Biochemist: The target is a SnoaL-like domain-containing protein: MGESENRAVIERLVQCLNDKRTEVMDDLFHEDAVMDWPQSGEQVIGAVNRRAIYGAFPGLPTITPRRMLSAGDLVTLEATLDYDGPVYRSVFIFELRDGRIARETAYWAEPFEAPDWRAAWVKVDPA

The starting nanobody is: DVQLQASGGGSVQAGGSLRLSCVASQNLGDSVSMGWYRQVPGSQRERVALIFGSLIFYAGSVEGRFTISRDNAKNSIYLQMNNLKPEDSAVYYCRALRDRVYWGQGTQVTVSS

Backbone model:
Amino acid sequence: MGESENRAVIERLVQCLNDKRTEVMDDLFHEDAVMDWPQSGEQVIGAVNRRAIYGAFPGLPTITPRRMLSAGDLVTLEATLDYDGPVYRSVFIFELRDGRIARETAYWAEPFEAPDWRAAWVKVDPA
Amino acid sequence: DVQLQASGGGSVQAGGSLRLSCVASQNLGDSVSMGWYRQVPGSQRERVALIFGSLIFYAGSVEGRFTISRDNAKNSIYLQMNNLKPEDSAVYYCRALRDRVYWGQGTQVTVSS
């Protein structure tokens, strides 16, 4: 699949999550797709487990894309995830196969205030 | 580098409409986050509307009244602001994020009661 088509798959995933239409988003993944969460050491292997996780989600976040980059079947997404209170700066790494997600790796980072000690050498961008 | 030129601000009575325009100096592509922010004195800039590829987001306070759109042939985004309220008064900034963040110059919107 071309890079443009792969980016469109990830844009649709974001839209489905933001619209809370988890039943439709399952078609964007391969049956054997893995969701990898290295911070907790968890992996969600395969569609049965993925459907169960999404069905039990206590609260889906609002996902605001920051930047998406693609190269071949690799797509990365930087985004802000707002869980209606807690806010994370997240990075997603998607590996696609034939226009469907084969692997998703996700990281959630807590934001922190810019420290004073390096203020002279940085610009601070409001989110 | 990318330059953004914002225009279309002005004074209008409550209930009126304005259309903001933002022109980028080059084609930014669909994978770039573009949007409108606003700022009242003494406050931080707040996101009003965002367009990223096919994705569109609005602040709750403007949903249903404001519409963001994009014209790729003109490297432009627009903000149609309908049913304006005095609390919409602010300096409006256009923003793009590609390799880094780019800001346009602000355009003042003033809504009188």
């Amino acid at each position: 699949m071309g890079e443009s088509e792969n980016r469109a798959v990830i844009e649709r995933l974001v839209q489905c999550l933001n619209d809370k239409r988890t039943e439709v988003m399952d078609d964007l993944f391969h049956e054997d797709a893995v969701m990898d969460w290295p911070q907790s050491g968890e992996q969600v292997i395969g569609a049965v487990n993925r459907r169960a996780i999404y069905g039990a989600f206590p609260g889906l976040p609002t996902i605001t894309p920051r930047r998406m980059l693609s190269a071949g079947d690799l797509v990365t997404l930087e985004a802000t995830l707002d869980y209606d209170g807690p806010v994370y700066r997240s990075v997603f790494i998607f590996e696609l196969r034939d226009g469907r997600i084969a692997r998703e790796t996700a990281y959630w980072a807590e934001p922190f205030e810019a420290p004073d000690w390096r203020a002279a050498w940085v610009k601070v961008d409001p989110a | 580098d990318v330059q953004l030129q914002a225009s279309g601000g002005g004074s209008v009575q409550a209930g009126g409409s304005l259309r903001l325009s933002c022109v980028a100096s080059q084609n930014l592509g669909d994978s770039v986050s573009m949007g409108w922010y606003r700022q009242v004195p003494g406050s931080q800039r707040e996101r009003v509307a965002l367009i990223f590829g096919s994705l569109i987001f609005y602040a709750g306070s403007v949903e249903g009244r404001f519409t963001i759109s994009r014209d790729n042939a003109k490297n432009s985004i627009y903000l149609q602001m309908n049913n304006l309220k005095p609390e919409d008064s602010a300096v409006y900034y256009c923003r793009a994020l590609r390799d880094r963040v780019y800001w346009g110059q602000g355009t003042q919107v003033t809504v009188s009661s």

Structural biologist: Nothing here is measured; all structures and effects on binding are a model's predictions.

Biochemist: The first round changes G to R at position 53 in the binder's CDR2, numbering sequentially along the chain. Where does it land relative to the parent?

Structural biologist: Below it in predicted binding. Neither version has a reliable placement on the target, so contacts cannot say why.

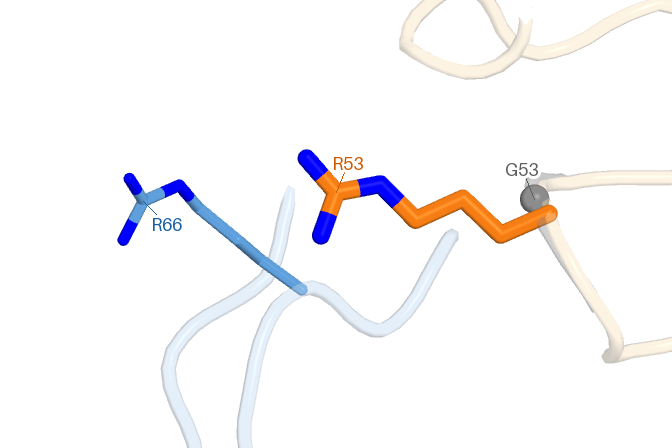
G to R at position 53 near target R66, with the parent overlaid on the variant's pose (old residue gray, new orange, target blue). Throughout, dashed lines are the polar contacts of just the one model drawn; some don't hold up in repeat predictions, and the text doesn't count them.

Biochemist: How does affinity change with S to Q at position 54, also in CDR2?

Structural biologist: Predicted affinity falls. Glutamine offers a longer polar side chain, but the binding mode remains uncertain.

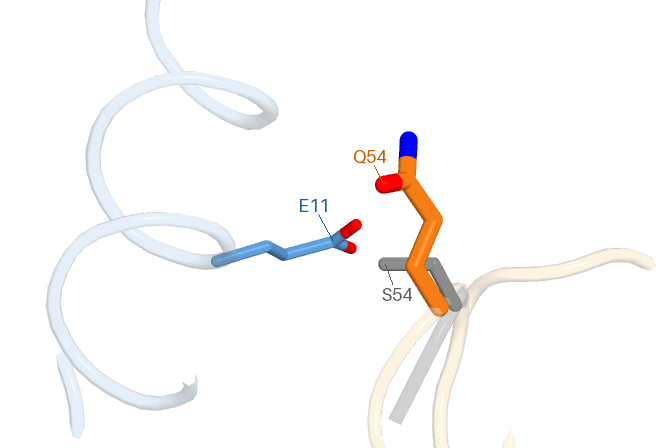
S to Q at position 54, with target E11.

Biochemist: Take F to R at position 57 in CDR2, plus V to I at position 101 in CDR3. Tighter or looser?

Structural biologist: Looser, as modelled. Without a dependable structure, I cannot blame either the new charge or the extra bulk.

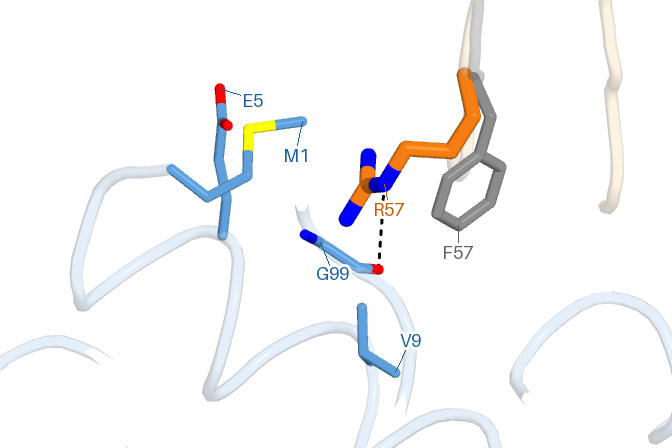
F to R at position 57 near target E5 and V9, with the parent overlaid.

Biochemist: Would G to K at position 53 with F to A at position 57 lose grip?

Structural biologist: Yes, the predicted grip loosens. CDR2 gains a charge and loses a ring, and still finds no convincing placement.

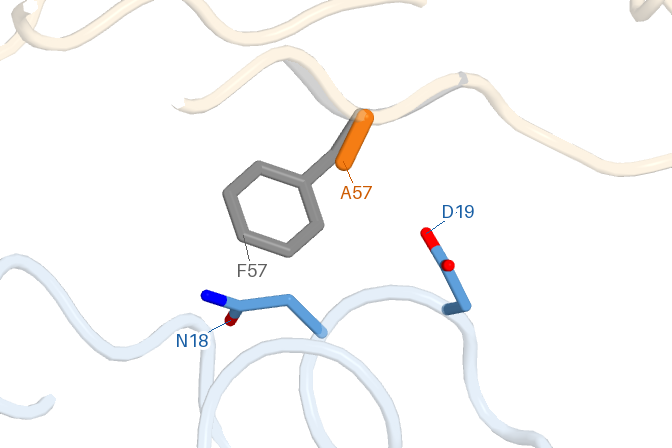
F to A at position 57 near target N18 and D19, with the parent overlaid.

Biochemist: With F to W at position 52 in CDR2, is the complex more or less stable?

Structural biologist: Less stable, by prediction. The geometry is too uncertain to tell what the larger ring meets.

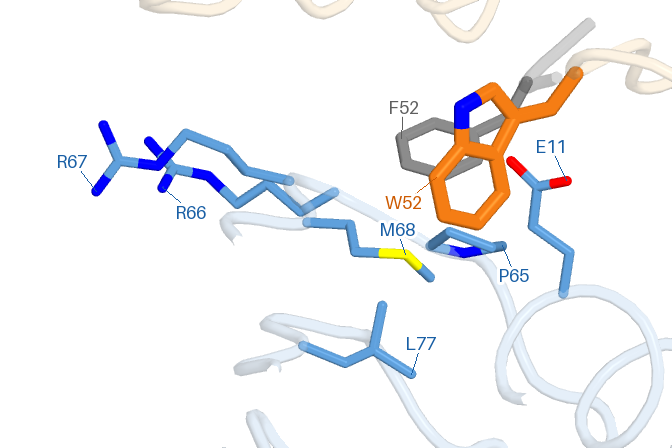
F to W at position 52, with target E11, P65 and M68.

Biochemist: What does R to E at position 95 in CDR3 do?

Structural biologist: The charge reversal impairs predicted binding, again without trustworthy contacts. The starting design remains the parent.

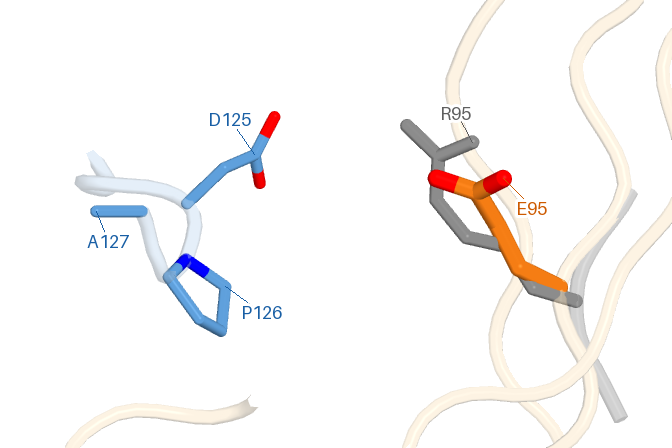
R to E at position 95, with target D125, P126 and A127.

Biochemist: Where does R to Y at both positions 98 and 100 land?

Structural biologist: Above the parent in predicted binding, so both mutations carry forward. The binder now has a credible placement, although its Y98 only grazes target R67 and its Y100 holds no consistent contact. Removing two positive charges from CDR3 may ease the approach to target R66, R67 and K123, but neither mutation can take sole credit.

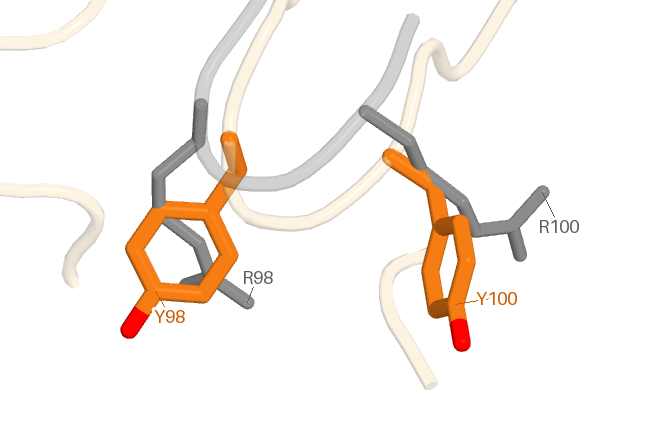
R to Y at positions 98 and 100, with no target residue near enough to draw.

Biochemist: Is F to W at position 52 with V to G at position 101 tighter or looser?

Structural biologist: Looser, the model predicts. Binder F52 rests against target P65, R67 and M68; tryptophan gives up R67 and adds E11, V14 and L77. Glycine loses the valine's packing against target D125, and binder Y37 leaves target A127. New contacts, including a salt bridge from binder D1 to target K123, apparently do not compensate.

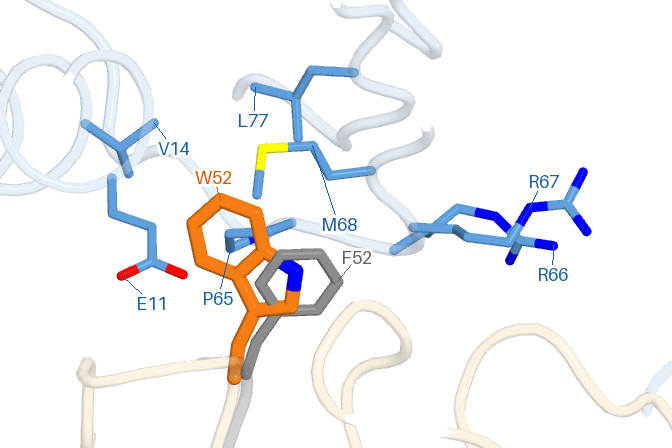
F to W at position 52, with target E11, V14, M68 and L77.

Biochemist: Would this parent lose grip with F to W at position 52 alone?

Structural biologist: Yes, its predicted grip loosens sharply, and the placement becomes unreliable. I infer that the surface around target P65 and M68 accommodates phenylalanine more readily than the bulkier indole.

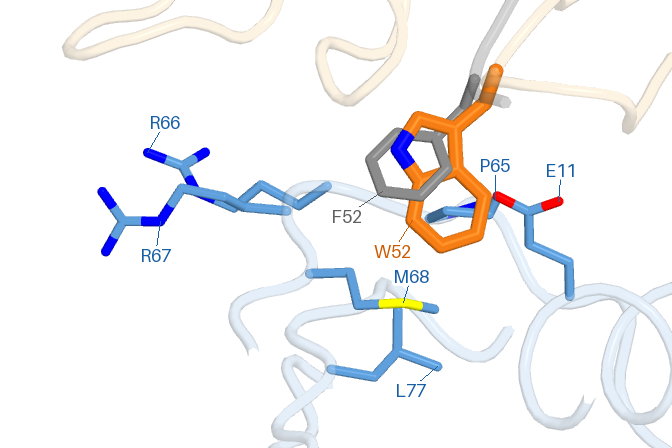
F to W at position 52, with target P65, R67 and M68.

Biochemist: How stable is the complex with G to R at position 53 and V to G at position 101?

Structural biologist: More stable in the prediction, and this becomes the parent. Where binder G53 only brushes target E11, arginine forms a salt bridge with it and packs against target M68, despite the nearby positive charge of target R7. Binder G101 gives up packing on target D125, while binder S31 gains a backbone hydrogen bond with target M68. The salt bridge plausibly helps, but the same arginine hurts the starting design, so any benefit seems to depend on the CDR3 changes.

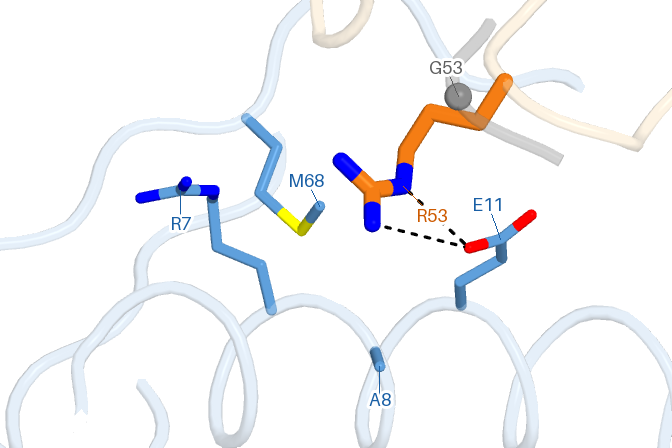
G to R at position 53, with target R7, E11 and M68.

Biochemist: What about V to P at position 32 in CDR1, with L to T at position 55 in CDR2?

Structural biologist: The pair impairs predicted binding. Binder V32 packs against target R67, which proline merely skims. Threonine adds hydrogen bonds to target E11 and Q15 but loses the leucine's contact with target V14. Nonpolar packing may be worth more here, though the mutations are not separated.

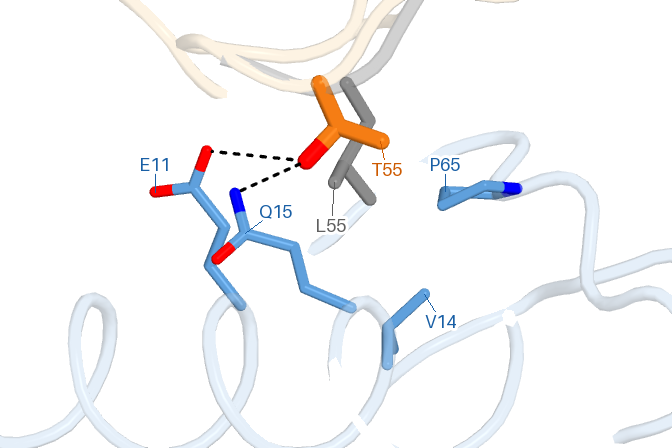
L to T at position 55, with target E11, V14 and Q15.

Biochemist: Where does D to E at position 99 in CDR3 land?

Structural biologist: Below the parent in computed binding. Neither acid contacts the target consistently, so the effect looks indirect: binder Y100 loses its packing against target K123 and V124, and binder Y37 against target A127.

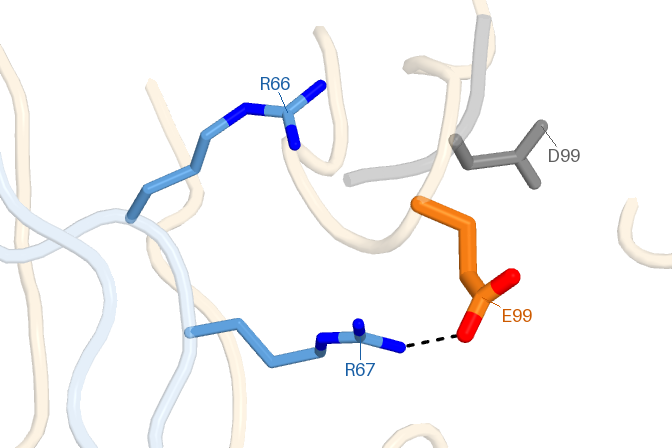
D to E at position 99 near target R66 and R67, with the parent overlaid.

Biochemist: How does affinity respond to S to V at position 31 in CDR1, with S to R at position 54?

Structural biologist: Predicted affinity falls. Valine keeps the backbone bond to target M68 but loses the serine's packing there. Arginine turns a hydrogen bond with target E11 into a salt bridge, yet binder Y100 loses packing against target K123 and V124 and its hydrogen bond to D125. Those losses may outweigh the new charge pair.

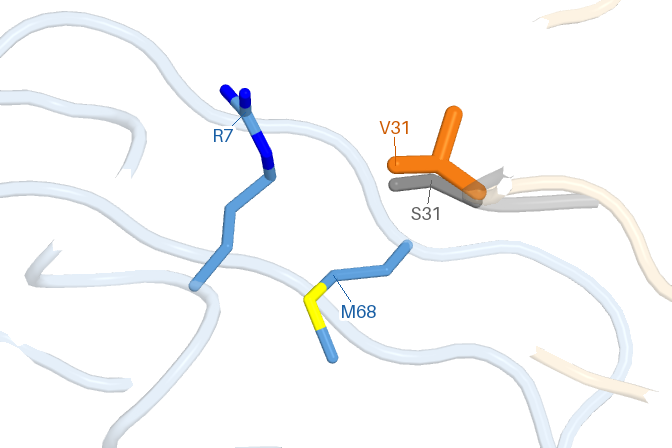
S to V at position 31, with target R7 and M68.

Biochemist: Would S to W at position 33 in CDR1, with Y to R at position 100, lose grip?

Structural biologist: Yes, the predicted loss is large, and no reliable placement survives. In the parent, binder S33 hydrogen-bonds to the backbone of target P65 and R66, where tryptophan probably lacks room. Binder Y100 bonds to target R66 and D125 and lies along K123 to D125, where arginine might be repelled by the basic residues. Either mutation could be responsible.

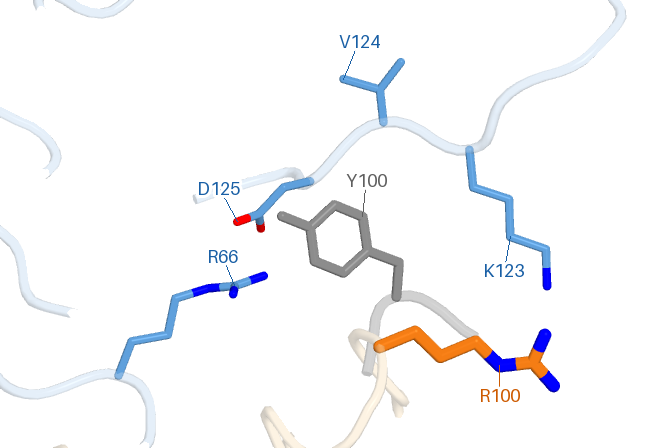
Y to R at position 100, laid onto the parent's pose beside target R66, K123 and D125.

Biochemist: Does I to T at position 56 in CDR2 make the complex more or less stable?

Structural biologist: More stable, as computed, so threonine joins the parent. Neither residue holds a consistent target contact, and binder Y100 even loses its hydrogen bond to target D125. The contacts do not explain this gain.

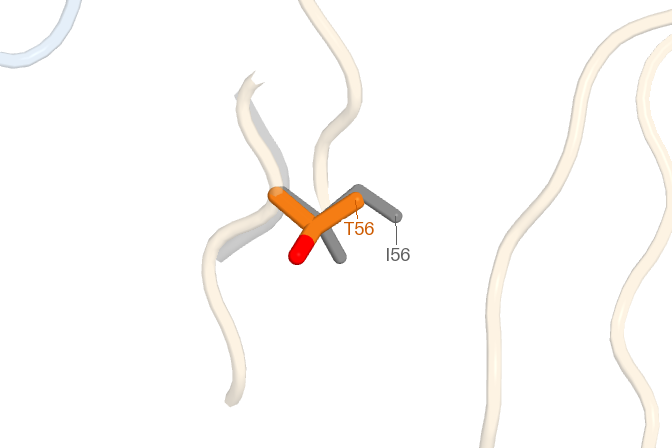
I to T at position 56, with no target residue near enough to draw.

Biochemist: What does R to E at position 53 do?

Structural biologist: It impairs predicted binding. Packing against target E11 and M68 persists, but the salt bridge gives way to two neighboring negative charges, and binder F57 slips off target T64. Complementing target E11 seems to matter more than avoiding target R7.

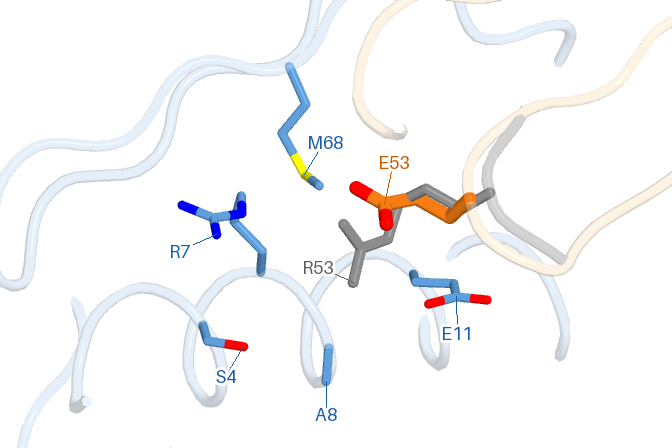
R to E at position 53, with target R7, E11 and M68.

Biochemist: Where does F to W at position 52 with F to Y at position 57 land?

Structural biologist: On par in predicted binding, so the parent stays. Tryptophan keeps target P65 and M68 and adds E11, V14 and L77. Tyrosine keeps target T64 and P65 and adds hydrogen bonds to N18 and the I63 backbone. Tryptophan is tolerated in this setting, but the broader contact brings no clear gain.

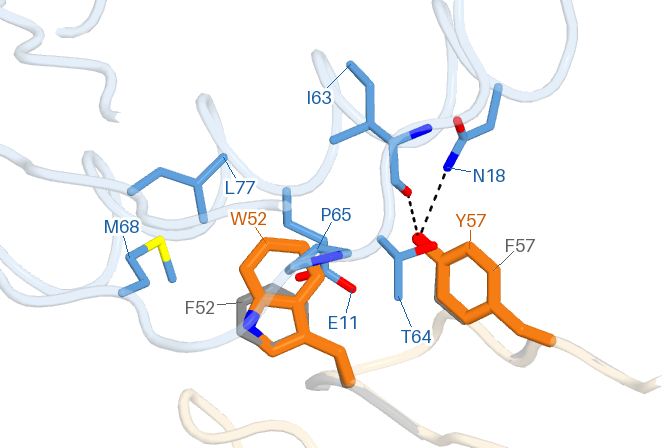
F to W at position 52 and F to Y at position 57, with target N18, I63, P65 and M68.

Biochemist: And affinity with F to Y at position 57 plus D to E at position 99?

Structural biologist: Predicted affinity falls. Tyrosine makes those same hydrogen bonds, while glutamate just reaches target D125. Binder Y100 again loses target K123 and V124, as it does with the glutamate alone, making that mutation the likelier cause.

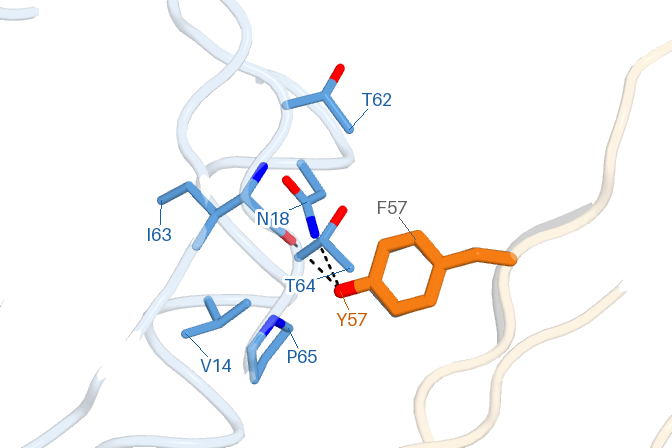
F to Y at position 57, with target N18, I63, T64 and P65.

Biochemist: Which design is best overall?

Structural biologist: The one carrying R53, T56, Y98, Y100 and G101. It is predicted to bind far better than the start, with moderate confidence in its interface: DVQLQASGGGSVQAGGSLRLSCVASQNLGDSVSMGWYRQVPGSQRERVALIFRSLTFYAGSVEGRFTISRDNAKNSIYLQMNNLKPEDSAVYYCRALYDYGYWGQGTQVTVSS

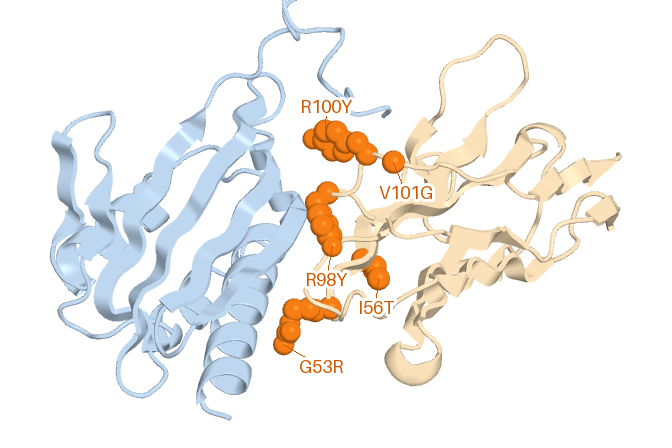
The final complex, with the target pale blue, the binder pale orange and side chains that differ from the start as orange spheres.

Biochemist: What does this target want from a binder?

Structural biologist: The predictions favor backbone pairing with the target strand from P65 to M68, through small binder residues S31 and S33. Binder V32, F52, F57 and Y98 supply nonpolar and aromatic packing along that strand. At the target helix, they favor a positive residue at binder position 53 and a hydrogen-bond donor at 54, both facing target E11, with binder L55 covering target V14. At the target's tail, binder Y100 lies along K123 to P126, binder R95 pairs with D125, and framework aromatics Y37 and W103 meet A127.

They argue against acids at binder positions 53 and 95, arginines at both 98 and 100, a longer acid at 99 and, in most settings, tryptophan at 52. Bulk at 33 is also suspect. Added hydrogen bonds or salt bridges tend not to pay when binder Y100 loses its packing against the tail.